Scientist: The target is an S-protein homolog from Acereae, and the binder is a nanobody.

The target sequence is: MAQTQPAASAIDLNPKYRVRITNEFSNNDDPLVIHCWSHDDDLGVHTLWMNNEWYWEFANKFLGRTHFVCNMTHGIKEKTVDVYDTYNNDLKCEREKKCNWSIREGGFLFFSEEKNSLIKYYDWW

The starting nanobody is: QVQLVESGGGLVQAGGSLRLSCAASGFTLGIYAAGWYRQAPGKEREFVAAIRWSGGSTYYADSVKGRFTISRDNAKNTVYLQMNSLKPEDTAVYYCAVEENPSGPLPPSYVYWGQGTQVTVSS

Modelled complex:
């Protein structure tokens, strides 16, 4: 990086990433219960009622894969899905460094940087 | 560079309609909550409407419920405020704003604002 920068805004060689998971079911009969982990970390269980969300921030590994998986339940629905993965061009979120998930009756909606829109990335079934 | 540019303001008769636009450049608006605020001369800036990043929920001040509709178009990187049944008391400069923390408590210190667009409603 051959350029002058203010001391407070030096180029970040290890930028911070974020995953956000939002419960957007249309009613509050059951919560969305999520349990997320990576190879190195168990992020614990979080209970999200309607319109609530949870996020975490992390730095990617300098070499190797950064990969987060979540088990999610809503009533009788249950699924385990990838929510971040440096080895998946869709799920590494390199432009904004933010992966945004909206979890609904109809499935797992993900904000696609390529399409600049929410898309249904996974179904419950 | 990051910009929010409002447009669509103007002079309109009471009972009329206007549609405000807020176009973002330099960042992806579709991952942020966005809102409209307004300020009349000599008054404090007040909340008008907000929309979650996902488009799943919208929020309105009581004074505009049923008359104004906020929406977003991620393909155009733009947020809209459709204003119907306008009243003289809606006269104000309208500002578009974004916030990074859309859930839970109010956005703390991170708020980016546009320059504003004048709406004038005559009787």
């Amino acid at each position: 990086m051959a350029q002058t920068q203010p001391a407070a805004s030096a180029i970040d060689l290890n930028p911070k990433y974020r995953v956000r998971i939002t419960n957007e079911f249309s009613n509050n009969d059951d919560p969305l219960v999520i349990h997320c982990w990576s190879h190195d970390d168990d992020l614990g269980v979080h209970t999200l009622w309607m319109n609530n969300e949870w996020y975490w921030e992390f730095a990617n590994k300098f070499l190797g894969r950064t990969h987060f998986v979540c088990n999610m339940t809503h009533g009788i629905k249950e699924k385990t899905v990838d929510v971040y993965d440096t080895y998946n061009n869709d799920l590494k979120c390199e432009r904004e460094k933010k992966c945004n998930w909206s979890i609904r009756e109809g499935g797992f909606l993900f904000f696609s940087e390529e399409k600049n829109s929410l898309i249904k990335y996974y179904d419950w079934w | 560079q990051v910009q929010l540019v409002e447009s669509g303001g103007g002079l309109v008769q009471a009972g009329g309609s206007l549609r405000l636009s807020c176009a973002a450049s330099g960042f992806t608006l579709g991952i942020y909550a966005a809102g409209w605020y307004r300020q009349a001369p000599g008054k404090e800036r007040e909340f008008v409407a907000a929309i979650r990043w996902s488009g799943g929920s919208t929020y309105y001040a009581d004074s505009v419920k049923g008359r104004f509709t906020i929406s977003r178009d991620n393909a155009k990187n733009t947020v809209y405020l459709q204003m119907n049944s306008l009243k003289p008391e809606d006269t104000a400069v309208y500002y578009c704003a974004v916030e990074e923390n859309p859930s839970g408590p109010l956005p703390p210190s991170y708020v980016y604002w546009g320059q504003g667009t004048q709406v004038t409603v005559s009787s």

Where is the site?

Colleague: It lies mostly on the target's strands, including R18, R20, N51, E53, K98, N100 to S102, F111 and L118, with loops contributing E24, R95, E96 and E113. Numbering runs sequentially along each chain and follows no antibody scheme. All structures and binding outcomes here are predictions, with no affinity measurements behind them.

Scientist: In the binder's CDR2, W53 rests against target R20, N100, W101, S102 and L118. What does W53Y do?

Colleague: Computed binding goes down sharply, and the variant has no reliable placement on the target. Tyrosine is aromatic too, but its single ring probably cannot cover the surface that tryptophan does. The starting design remains our template, the best design so far, on which each variant is built.

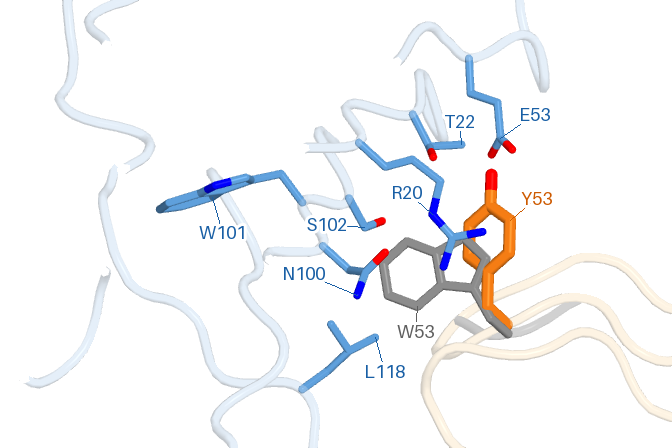
W53Y is shown with the old side chain in gray, the new one in orange, and target residues including R20, N100, W101 and L118 in blue. The close-ups each come from a single predicted structure, whose polar contacts are dashed; the text counts only contacts that most of the models share.

Scientist: Binder P105, in CDR3, has no consistent contact with the target. How does P105G fare?

Colleague: This variant is expected to be a much weaker binder, and its position is uncertain. Direct contacts don't explain that, though replacing rigid proline with flexible glycine may unsettle the loop in this template.

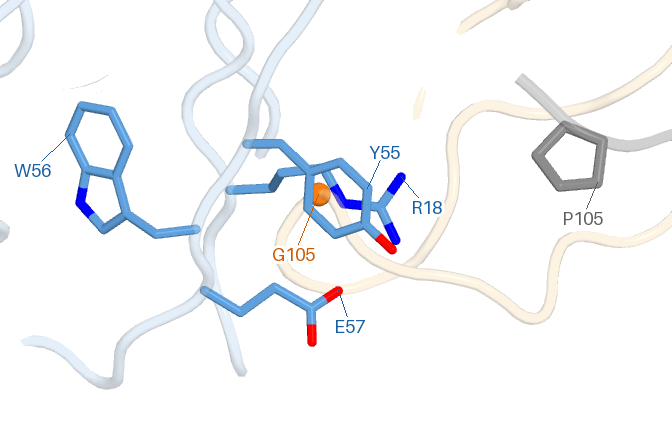
P105G is shown with target R18, Y55, W56 and E57.

Scientist: G56 in CDR2 only grazes target E24. What about G56K?

Colleague: The modelled interaction gets stronger, and this becomes the template. The lysine lies against target E24 and hydrogen-bonds to its backbone, which may outweigh having the positive target R104 nearby. The binder also shifts: its I31 backbone bonds to target N100 instead of R20, its E100 and P102 reach target R18, and its Y32 loses a hydrogen bond to target K98. The benefit may therefore extend beyond the lysine.

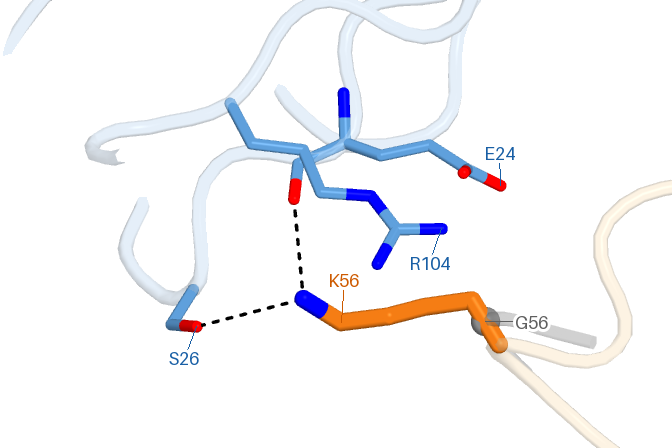
G56K is shown with target E24, S26 and R104.

Scientist: G30 in CDR1 makes only light contact with target F111. What happens with G30N?

Colleague: It underperforms badly in silico, with no dependable bound arrangement. The position may lack room for a side chain, or need a backbone shape that glycine adopts most easily.

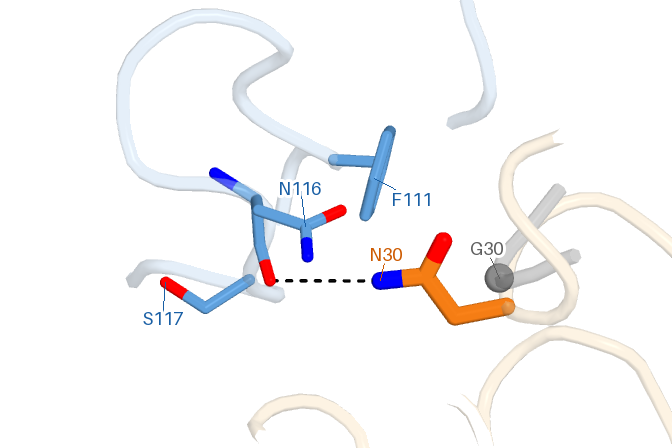
G30N is shown with target F111, N116 and S117.

Scientist: Take F27D and I31F together in CDR1. F27 brushes target E96, while I31 sits against target E96, K98 and F111 and makes that backbone bond to N100.

Colleague: The pair is far inferior by the score, and the complex can't be modelled with confidence. Phenylalanine might crowd the space isoleucine fills, or aspartate might remove a ring that supports the loop. Their effects can't be separated here.

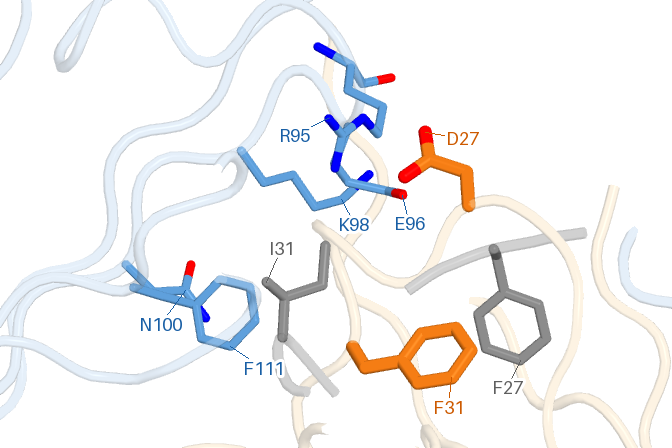
F27D and I31F are shown with target R95, E96, K98, N100 and F111.

Scientist: What does G30L do at the binder glycine that skims target F111?

Colleague: Computed binding falls steeply, and no trustworthy placement emerges. Since both polar asparagine and nonpolar leucine do poorly, space or backbone geometry seems a likelier cause than polarity.

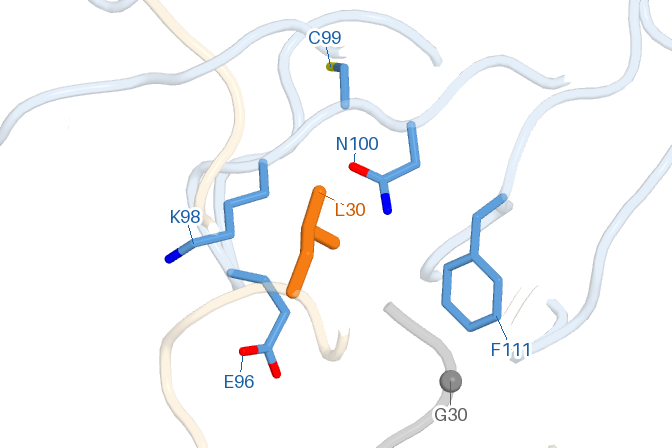
G30L is shown with target E96, K98, N100 and F111.

Scientist: How about T28L with S57K? Binder T28 contacts target E96 and F111, hydrogen-bonding to E96 through both side chain and backbone. Binder S57 just reaches target N51.

Colleague: This variant outperforms the template in silico, so both substitutions are carried forward. L28 gives up the side-chain hydrogen bond, keeps the backbone one, and spreads across target R95, E96, F111 and E113. K57 still hardly meets target N51. Leucine lying on the ring and the carbon stretches of those charged side chains is a plausible reason, but neither substitution is tested alone.

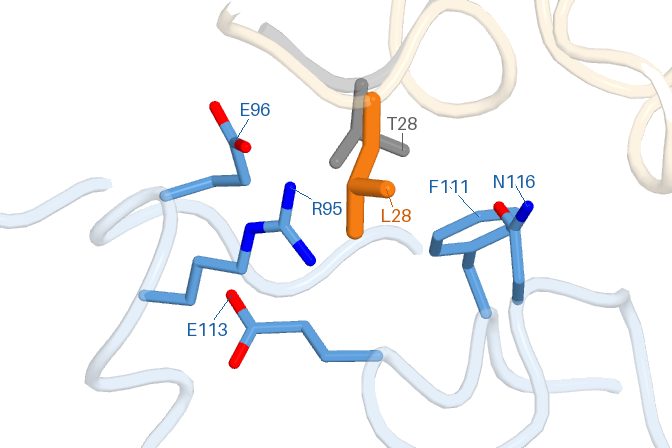
T28L is shown with target R95, E96, F111 and E113.

Scientist: R52 in CDR2 forms salt bridges with target E24 and E53 and hydrogen bonds with target N51. What comes of R52L?

Colleague: The modelled interaction gets weaker. Leucine retains only a glancing contact with target E24. This acidic patch probably favors arginine's charge and reach, and a new salt bridge from binder E100 to target R18 apparently doesn't compensate.

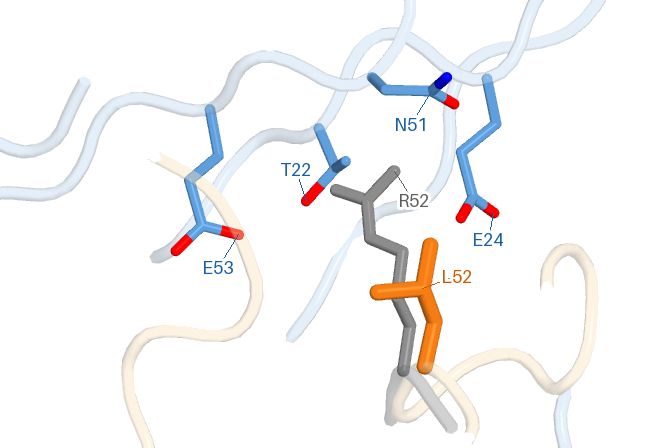
R52L is shown with target T22, E24, N51 and E53.

Scientist: Consider L28R with E100Q. Binder L28 covers target R95, E96, F111 and E113. Binder E100 has a salt bridge to target K98 and backbone hydrogen bonds to target R18 and R20.

Colleague: That is expected to be a much weaker binder. R28 keeps the backbone bond to target E96 and bonds to the backbone of E113, but brings its positive charge near target R95. Q100 loses the salt bridge and backbone bonds, merely brushing target P6 and R18. Repulsion, lost bonds or both could be responsible.

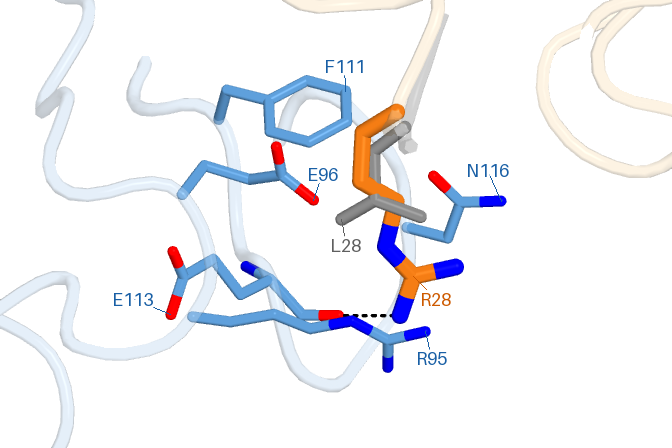
L28R is shown with target R95, E96, E113 and N116.

Scientist: What about R52Y with W53S? Binder R52 engages target E24, N51 and E53, while binder W53 covers the patch around target W101 and, in this template, hydrogen-bonds to target T22.

Colleague: Computed binding goes far down, leaving no convincing model of the complex. The pair removes both a positive charge and a broad ring. Either loss could matter, given the earlier single substitutions at these positions.

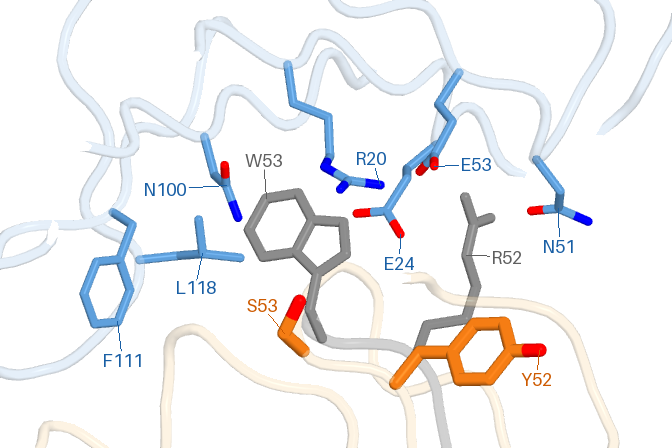
R52Y and W53S are shown with target R20, E24, N51, E53, N100 and L118.

Scientist: P102 in CDR3 leans on target R20 and Y55. How does P102N compare?

Colleague: It is about level by the score, so the template keeps proline. Asparagine contacts target E53 instead and hydrogen-bonds to it. Binder E100 gains a salt bridge to target R18 while some packing elsewhere disappears, so gains and losses may cancel.

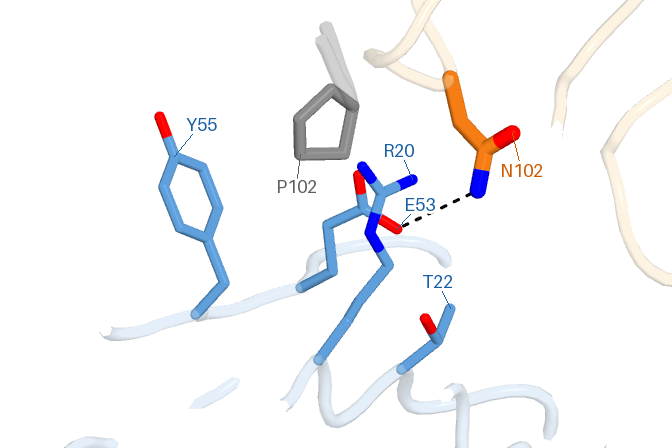
P102N is shown with target R20, T22, E53 and Y55.

Scientist: Binder I31 nestles among target E96, K98 and F111. What is the effect of I31R?

Colleague: The modelled interaction becomes far weaker, and the binder's placement is unreliable. Arginine could in principle pair with target E96, but it would also approach target K98. A compact nonpolar side chain probably fits this spot better.

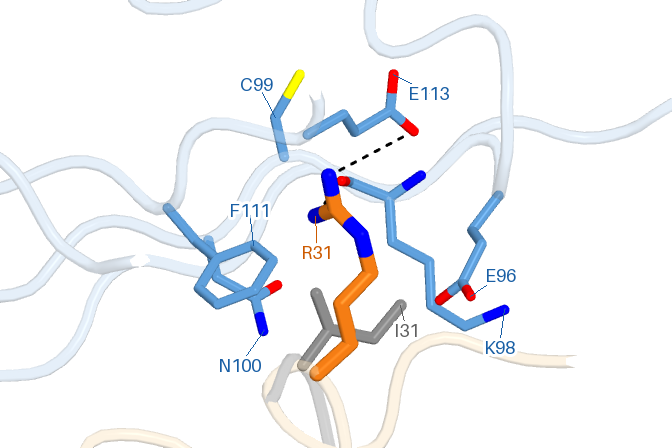
I31R is shown with target E96, K98, N100 and F111.

Scientist: Binder P105 still has no lasting target contact. What does P105G do in the current template?

Colleague: Here computed binding goes up, and the variant becomes the template. G105 only skims target N51 and E53, but the binder's G104 backbone now hydrogen-bonds to target E53, and its N101 and P102 engage target R18. Some contacts go, including binder E100's salt bridge to target K98 and binder L28's contact with target F111. Removing proline may let CDR3 settle differently. The same substitution does badly in the starting design, so its effect appears to depend on those acquired since.

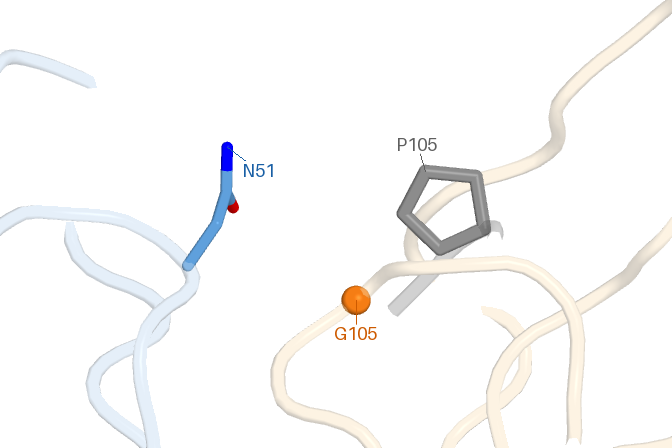
P105G is shown with target N51.

Scientist: Binder K56 now lies along target E24 and R104 and hydrogen-bonds to target S26. What if it reverts, with K56G?

Colleague: The variant underperforms by a wide margin in silico. Glycine holds no steady contact, and binder R52 loses part of its hold on target N51. A side chain at 56 seems to help seat this part of CDR2.

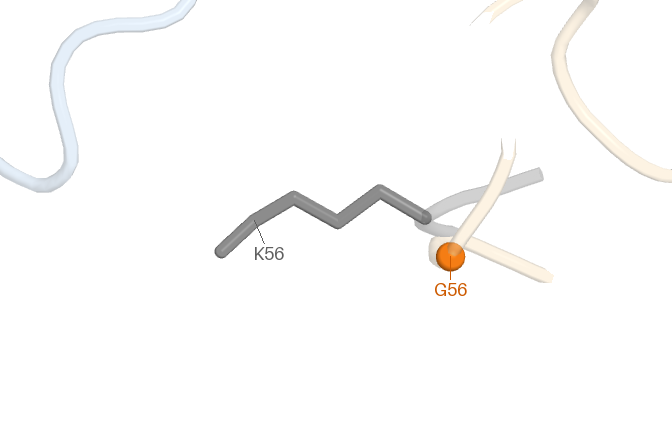
K56G is shown in close-up on the binder.

Scientist: Binder L28 rests on target R95, E96 and E113. How does L28E do?

Colleague: It is greatly inferior by the score, with no well-defined bound position. Glutamate might pair with target R95, but repulsion from target E96 and E113 probably dominates.

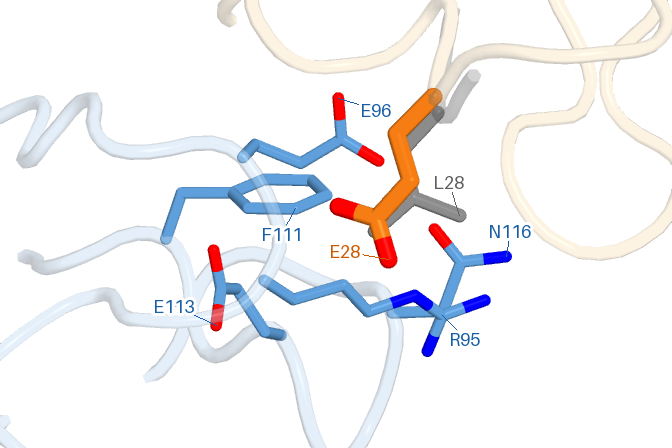
L28E is shown with target R95, E96, F111 and E113.

Scientist: And K56Y, replacing the binder lysine that meets target E24, S26 and R104?

Colleague: Computed binding is essentially unchanged, and lysine stays. Tyrosine also lies against target E24 and R104, and it hydrogen-bonds to the E24 backbone. Together with the glycine result, this suggests that reach and contact matter more here than positive charge.

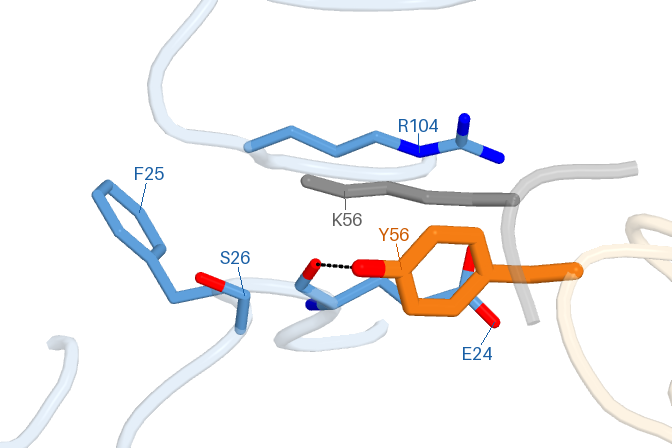
K56Y is shown with target E24, F25, S26 and R104.

Scientist: Binder G105 lightly touches target N51 and E53. What happens with G105V?

Colleague: The modelled interaction stays about as strong, and the template keeps glycine. Valine makes no persistent contact, and binder P102 and S103 lose contacts with target E53. That valine is tolerated suggests the earlier gain owes more to removing proline than to glycine itself.

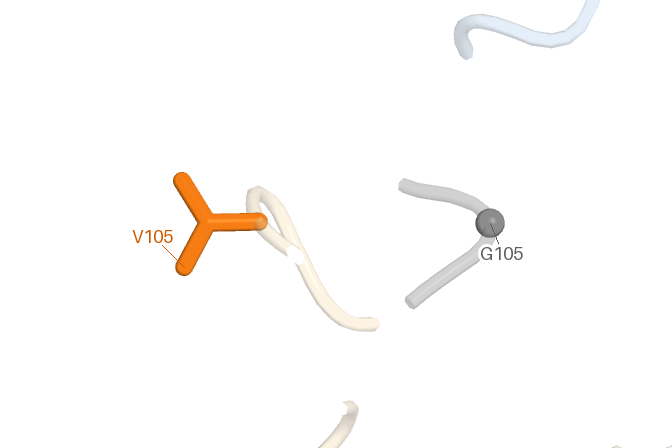
G105V is shown in close-up on the binder.

Scientist: Binder G30 still sits at the edge of target F111. What about G30S?

Colleague: It is expected to be a far weaker binder and can't be placed reliably. Even a small side chain is poorly tolerated, which points to a very tight space or a backbone conformation that needs glycine.

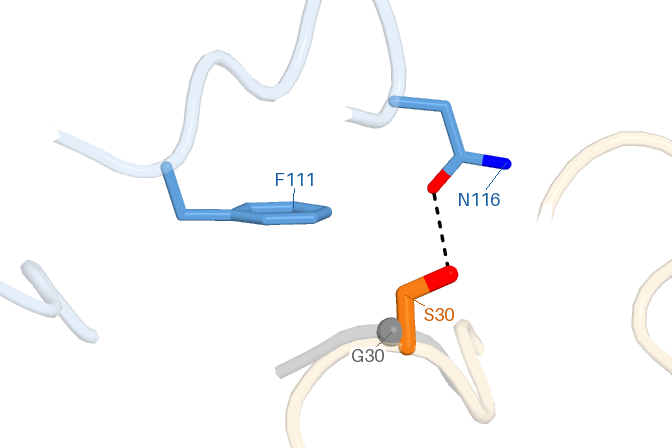
G30S is shown with target F111 and N116.

Scientist: Which design is best overall?

Colleague: The template carrying T28L, G56K, S57K and P105G. It is far superior to the start by the score, and its interface is predicted with confidence.

Its sequence is: QVQLVESGGGLVQAGGSLRLSCAASGFLLGIYAAGWYRQAPGKEREFVAAIRWSGKKTYYADSVKGRFTISRDNAKNTVYLQMNSLKPEDTAVYYCAVEENPSGGLPPSYVYWGQGTQVTVSS

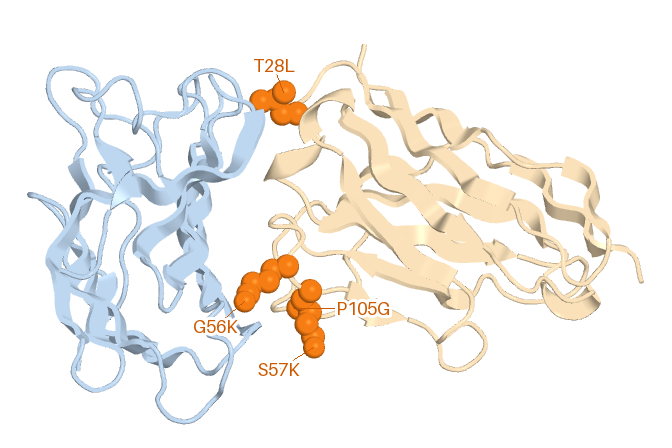
The whole final complex is shown with the target in pale blue, the binder in pale orange, and the side chains that differ from the start as orange spheres.

Scientist: So what does this target want from a binder?

Colleague: In CDR2, the predictions favor tryptophan at 53, spread over the strand surface around target W101, and arginine at 52, meeting the acidic target E24 and hydrogen-bonding to N51. They also favor a long side chain at 56, lysine or tyrosine, that reaches target E24 and R104.

In CDR1, they favor glycine at 30 and compact, nonpolar isoleucine at 31, against target E96, K98 and F111. Leucine at 28 appears to suit the surface of target R95, E96 and E113, although its gain comes jointly with S57K.

CDR3 supplies a salt bridge from its E99 to target R20 and hydrogen bonds, largely from its backbone, to target R18 and E53. It accepts proline or asparagine at 102, and glycine or valine at 105 once the other substitutions are present.

The predictions argue against shrinking binder W53, replacing R52 with a nonpolar residue, stripping the side chain from 56, or adding one at 30. They also disfavor arginine at 31 and glutamate at 28. Both positions face target residues of mixed charge, where an added charge can meet repulsion as readily as a partner.